# Mutations in a minibinder against a Thermonema TerB-like protein

The target's only tryptophan lies in a largely helical site, among aliphatic side chains, lysines, arginines and glutamates. The target is a putative tellurite resistance protein B-like protein from Thermonema, possibly a single domain of it, and the binder is a 64-residue miniprotein.

Target sequence: MYPENLTVCMTPEEKEVLLLLEYAIFRYHGFDDNERERLENDAAAMHAQAQLEKVYAFVDDILQKTNQSEVAVFEATLRRIKEVFAQLPEERRLEYVIQVWNANKAKGYVTEIEAIAMLKVAKELGVQRGFVEYVRQKR

Starting binder: MTLFERLINNGDEKSVELVKSIYKAQIDGFDREKADKYIKELRERGFTADQIFEAALDYAEEIN

Every structure and outcome here comes from computation, not from an assay. Each mutant is compared with the parent, meaning the best design so far, and all mutations are in the binder.

## Leucine in place of Phe30, glutamine in place of Leu57

The modelled interface deteriorates. In the parent, loop residue Phe30 rests against the target's Phe74, Glu75, Leu78 and Lys120, while Leu57 in helix 4 meets the target's Leu119 and Val132. The mutant cannot be placed reliably. Shrinking one hydrophobic anchor and making another polar could each contribute.

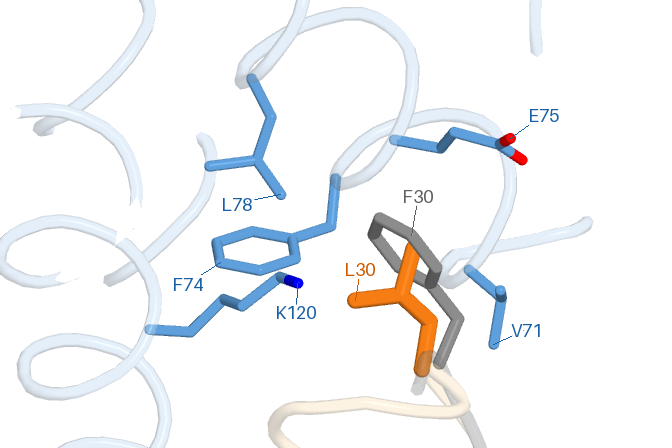
Leucine in place of Phe30 near the target's Phe74, Glu75, Leu78 and Lys120, with the old side chain gray, the new one orange and target residues blue. Throughout, dashed lines are the polar contacts of just the one model drawn; the description keeps to bonds found in a majority of the models.

## Glutamine in place of Glu54

Predicted affinity is about the same. Glu54 in helix 4 forms a salt bridge with the target's Arg139, whereas neutral glutamine only grazes Arg136. That charge pair appears dispensable, and the parent stays.

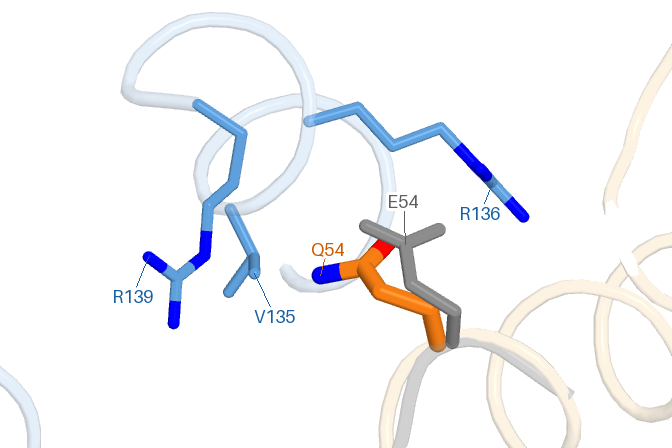
Glutamine in place of Glu54, with the target's Val135, Arg136 and Arg139.

## Glutamate in place of Ile22, leucine in place of Glu54

This mutant is expected to be a weaker binder. Ile22 in helix 2 normally covers the target's Ile116, and the new binding mode is uncertain. Since Glu54 can spare its charge, an acid beside that hydrophobic residue is the likelier problem, though leucine may also contribute.

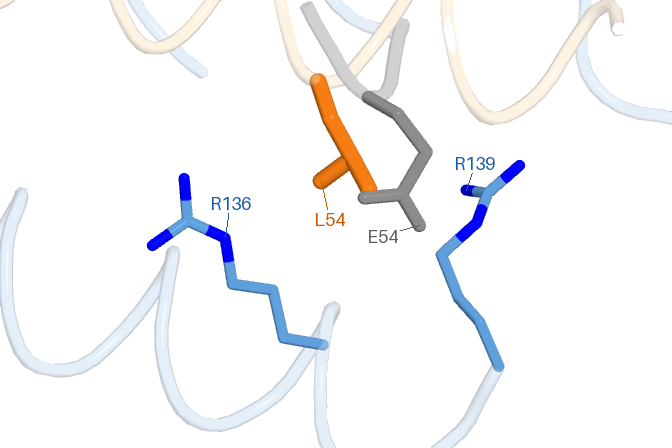
Leucine in place of Glu54, with the target's Arg136 and Arg139.

## Histidine in place of Asp28, valine in place of Ile39

The pair is predicted to destabilize the complex. Histidine removes the helix 2 acid that pairs with the target's Lys123, and valine shortens a helix 3 side chain lying on the target's Glu112 and Ile113. No dependable pose emerges to separate the effects.

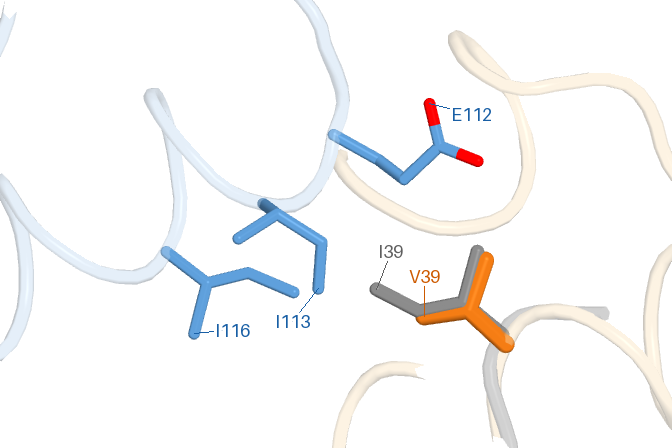
Valine in place of Ile39, with the target's Glu112, Ile113 and Ile116.

## Serine in place of Asp58

The modelled interface holds level, so the parent stays. In helix 4, a salt bridge to the target's Arg136 becomes a hydrogen bond, and Ile39 picks up the target's Ile116. A neutral polar partner seems sufficient for this arginine, which Glu61 also engages in the parent.

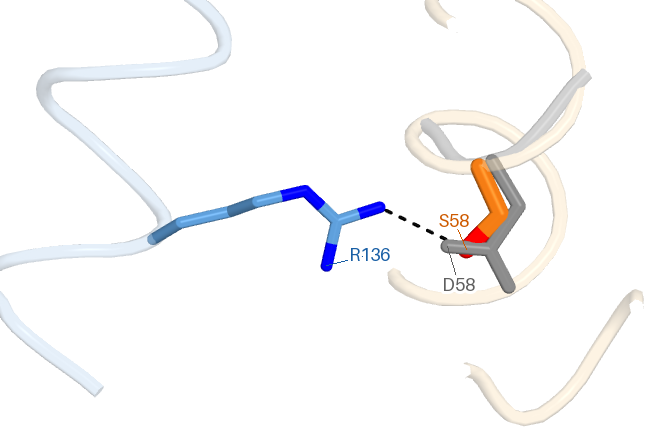
Serine in place of Asp58, with the target's Arg136.

## Tryptophan in place of Phe30, leucine in place of Ile52

The result is a predicted loss, with the binder's position unresolved. The larger indole may crowd the patch around the target's Phe74. However, leucine also reshapes the helix 4 side chain resting on the target's Glu112, and either could be responsible.

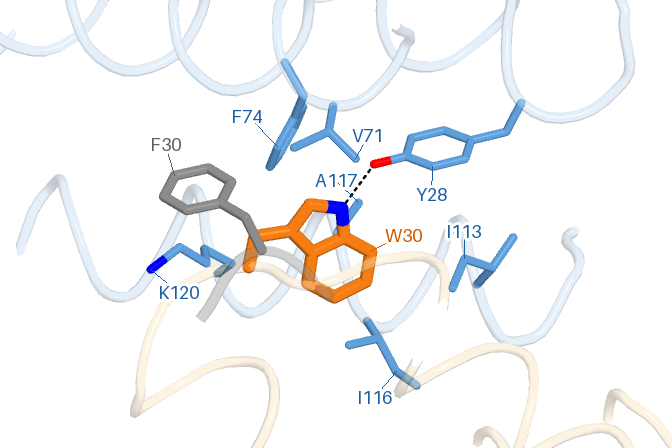
Tryptophan in place of Phe30, with target residues including Tyr28, Phe74, Ile116 and Lys120.

## Asparagine in place of Arg43

Predicted affinity hardly moves, and the mutation is set aside. Arg43 in helix 3 makes a salt bridge with the target's Glu112. Asparagine hydrogen bonds to the same residue, apparently an adequate substitute.

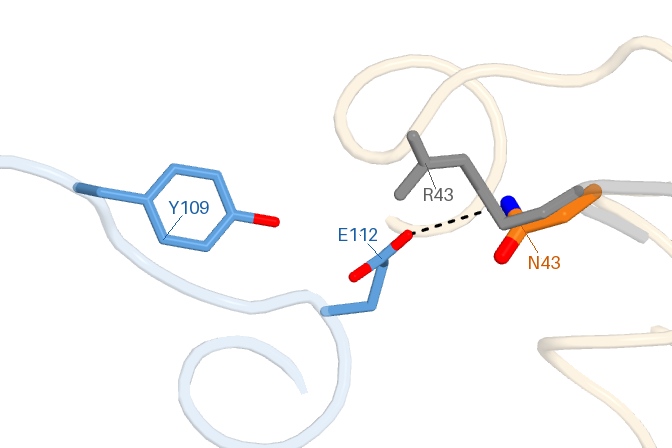
Asparagine in place of Arg43, with the target's Tyr109 and Glu112.

## Glutamine in place of Phe30

The mutant is expected to bind about as well as the parent, which stays. Glutamine keeps only the target's Glu75 from the ring's contacts, while Ala60 gains the target's Leu119. An aromatic ring is evidently not essential here, so lost ring contacts alone are a poor explanation for the earlier double mutants.

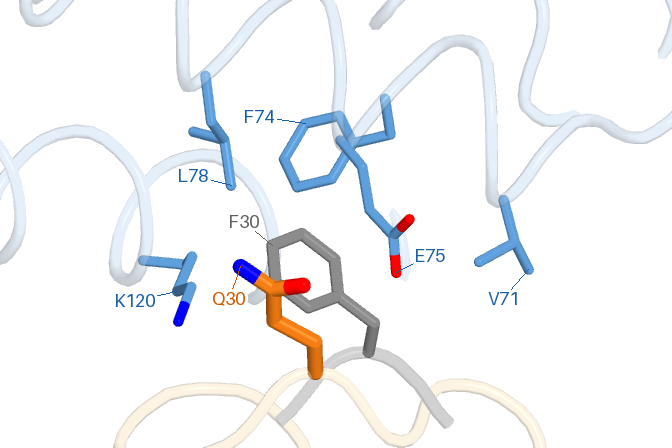
Glutamine in place of Phe30, with the target's Val71, Phe74, Glu75, Leu78 and Lys120.

## Isoleucine in place of both Leu18 and Leu57

There is no clear predicted change, and neither mutation is kept. Position 18 in helix 2 makes no lasting target contact with either side chain. Ile57 retains the target's Leu119 and Val132 and adds Arg136, suggesting that this hydrophobic patch accepts different branching.

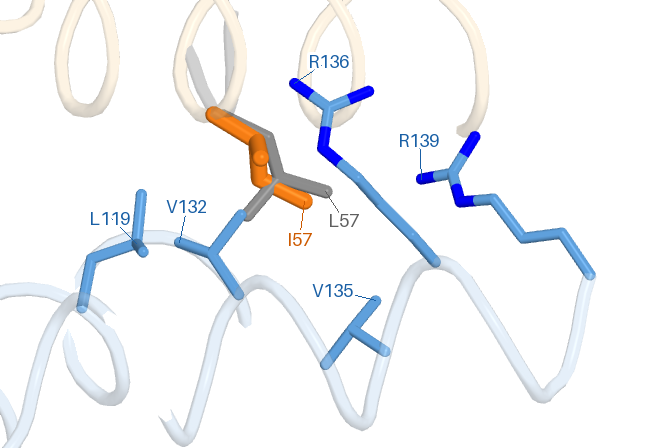
Isoleucine in place of Leu57, with target residues including Leu119, Val132 and Arg136.

## Valine in place of Ile39

The modelled interface is essentially unchanged, so the parent stays. Valine still reaches the target's Glu112 and Ile113. This points to histidine at 28, alone or combined with valine, as the source of the earlier predicted loss.

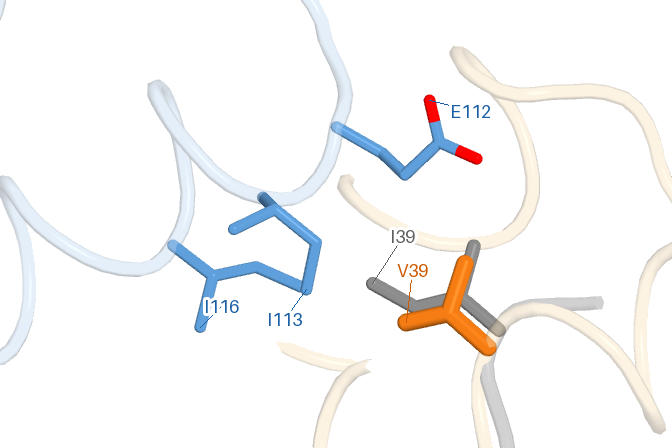
Valine in place of Ile39, shown against the target's Glu112, Ile113 and Ile116.

## Tyrosine in place of Asn64

The mutation is predicted to be neutral and is dropped. The binder's last residue trades a hydrogen bond with the target's Gln128 for packing against Arg129. The two interactions may be equivalent, or this terminus may matter little.

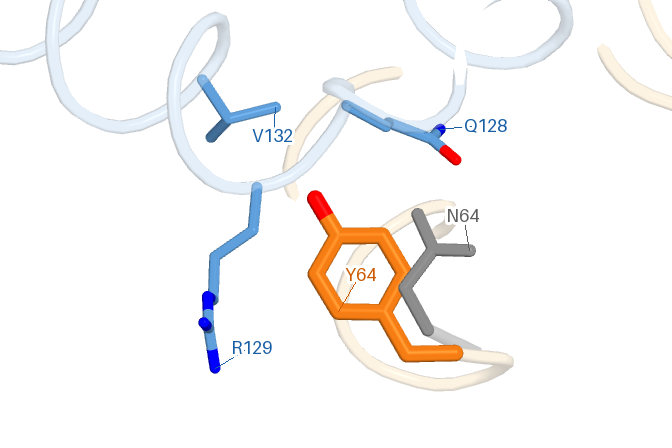
Tyrosine in place of Asn64, with the target's Gln128, Arg129 and Val132.

## Leucine in place of Asp36, proline in place of Ala49

The predicted gain is large, and this mutant becomes the parent. Asp36 in helix 3 only brushes the target's Ile113, whereas leucine packs against it, a better chemical match. Proline keeps alanine's contact with the target's Glu112 and may stiffen the start of helix 4. Elsewhere, Gln26 gains packing on the target's Tyr28, and Arg32 on its Val71. Neither mutation is tested alone, so the credit belongs to the pair.

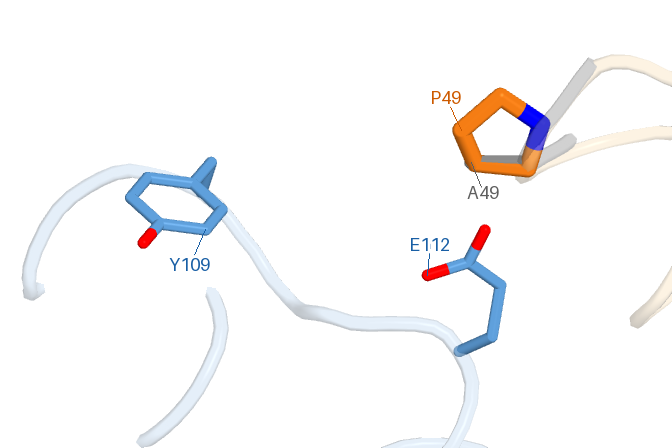
Proline in place of Ala49, with the target's Tyr109 and Glu112.

## Isoleucine in place of Phe53

The modelled interface improves, and isoleucine is carried forward. In helix 4, the phenyl ring touches the target's Trp101, Ala115, Ile116 and Val135, while isoleucine meets only Glu112 and Ala115. Leu57 now reaches the target's Val135, and Phe30 its Val71. Gln26 loses the target's Ile113, and Gly29 loses its backbone hydrogen bond to Lys120. The smaller side chain may let the helix settle better, though the contacts alone do not explain the result.

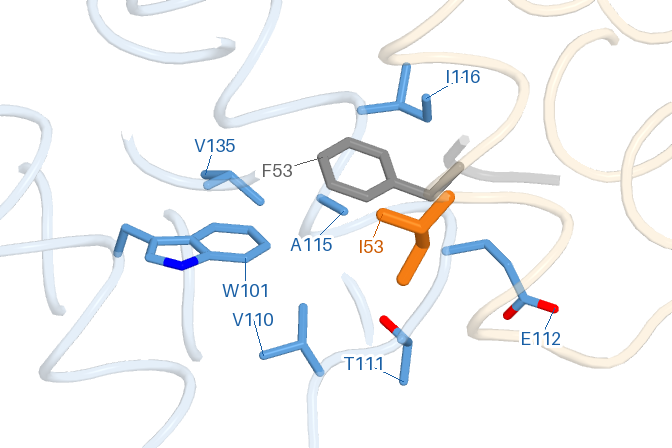
Isoleucine in place of Phe53, with target residues including Trp101, Glu112, Ala115 and Val135.

## Valine in place of Phe30, aspartate in place of Ile52

Predicted affinity is far lower, and no trustworthy arrangement is found. Aspartate puts a negative charge where Ile52 lies against the target's Glu112, so repulsion is plausible. Valine also shrinks the side chain spanning the target's Phe74 patch, and its share is unknown.

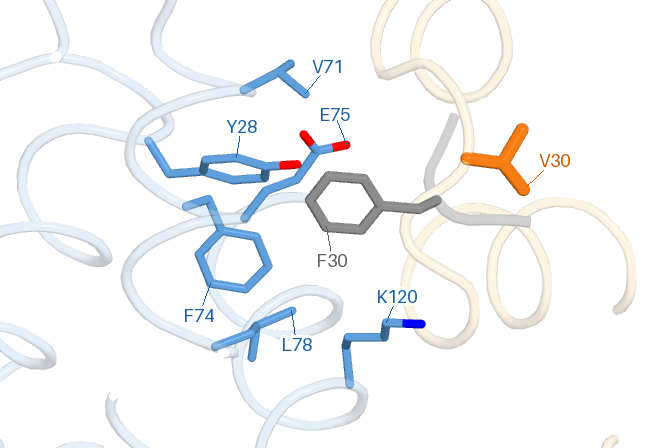
Valine in place of Phe30, laid onto the parent's pose, with target residues including Val71, Phe74, Leu78 and Lys120.

## Serine in place of Thr2, histidine in place of Ile52

A weaker binder is expected. Near the N terminus, serine gives up only a glancing contact with the target's Arg136. Histidine still touches the target's Glu112, but Phe30 loses Leu78 and Lys120 across the site. The imidazole may shift the binder, although it is not tested alone.

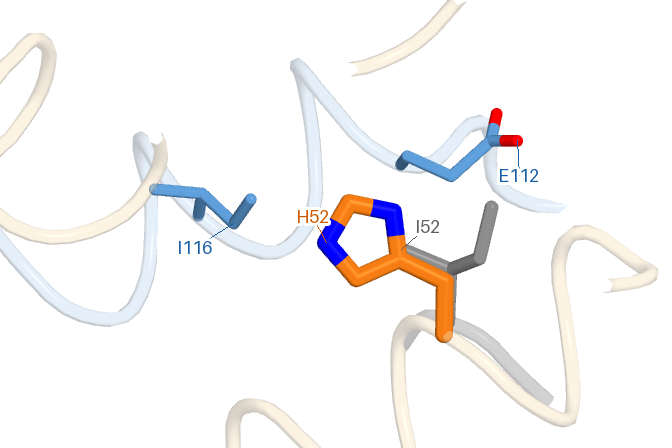
Histidine in place of Ile52, with the target's Glu112 and Ile116.

## Serine in place of Gln26, aspartate in place of Ala60

Together these are predicted to destabilize the complex. In helix 2, the shorter serine keeps the target's Ile116 but loses the hydrogen bond and packing with its Tyr28. Asp60 in helix 4 stays against the target's Leu119 and pairs with Lys123, which also gains a hydrogen bond from Tyr23 but loses Asp28. The salt bridge is thus merely exchanged. Ala56 gains the target's Ile116, but Ile22 loses it and Leu57 loses Val135, so poorer packing may contribute.

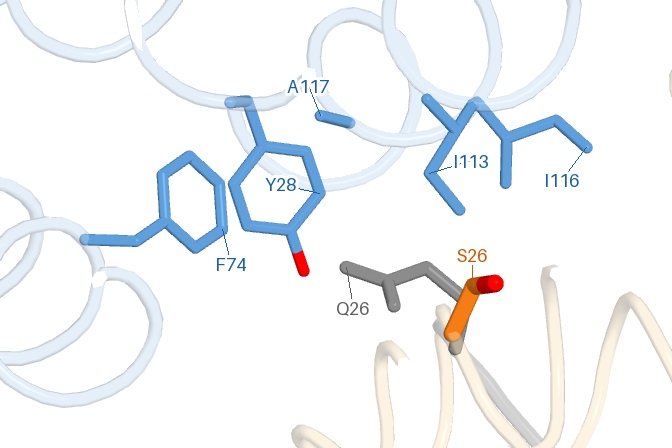
Serine in place of Gln26, with target residues including Tyr28, Ile113 and Ile116.

## Histidine in place of Tyr23, methionine in place of Leu57

Predicted affinity is higher, and both mutations are kept. In helix 2, histidine gives up tyrosine's hydrogen bond to the target's Gln128 and only skims Lys123. Methionine retains the target's Leu119, Val132 and Val135 and adds Phe131, plausibly because its flexible chain reaches farther. Gly29 recovers its backbone hydrogen bond to the target's Lys120, and Ile39 and Ala56 gain Ile116. The contacts favor methionine as the explanation, but the effects are not separated.

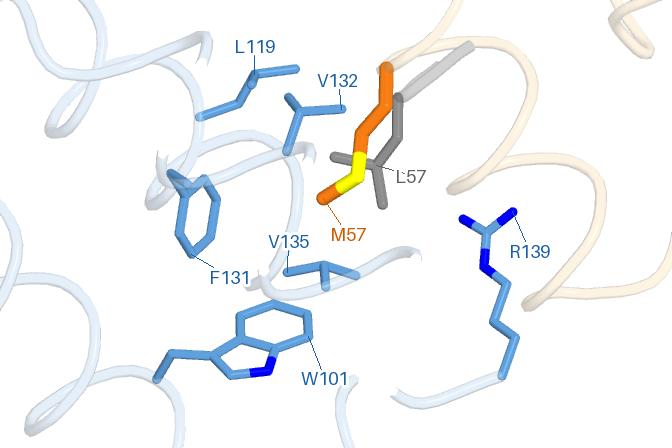
Methionine in place of Leu57, with target residues including Leu119, Phe131, Val132 and Val135.

## The resulting design

This last mutant is the best overall, with a confidently modelled interface and far higher predicted affinity than the start. It carries His23, Leu36, Pro49, Ile53 and Met57.

Final binder: MTLFERLINNGDEKSVELVKSIHKAQIDGFDREKALKYIKELRERGFTPDQIIEAAMDYAEEIN

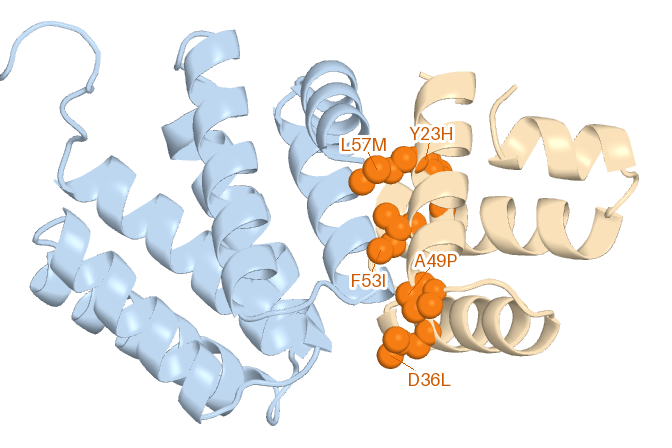
The final complex, with the target pale blue, the binder pale orange and side chains that differ from the start as orange spheres.

## What this target wants from a binder

The predictions favor aliphatic cover for the target's Ile113, Ala115, Ile116 and Leu119, supplied by binder residues Ile22, Ile27, Leu36, Ile39, Ile53 and Ala56. At 53, isoleucine is preferred to phenylalanine, even without contact with the target's Trp101. Pro49 and Ile52 sit against the target's Glu112, and a flexible hydrophobic residue at 57 suits the patch around its Phe131.

The best model also keeps Gln26 and Arg32 on the target's Tyr28, Asp28 beside its Lys123, and Phe30 against its Phe74, although glutamine is tolerated at 30. Salt bridges from positions 43, 54 and 58 each appear replaceable with neutral polar residues.

The predictions argue against acids at 22, 52 and 60, against replacing Ile52 generally, and against losing Gln26 or Asp28. Each of these cautions comes from double mutants and remains an inference.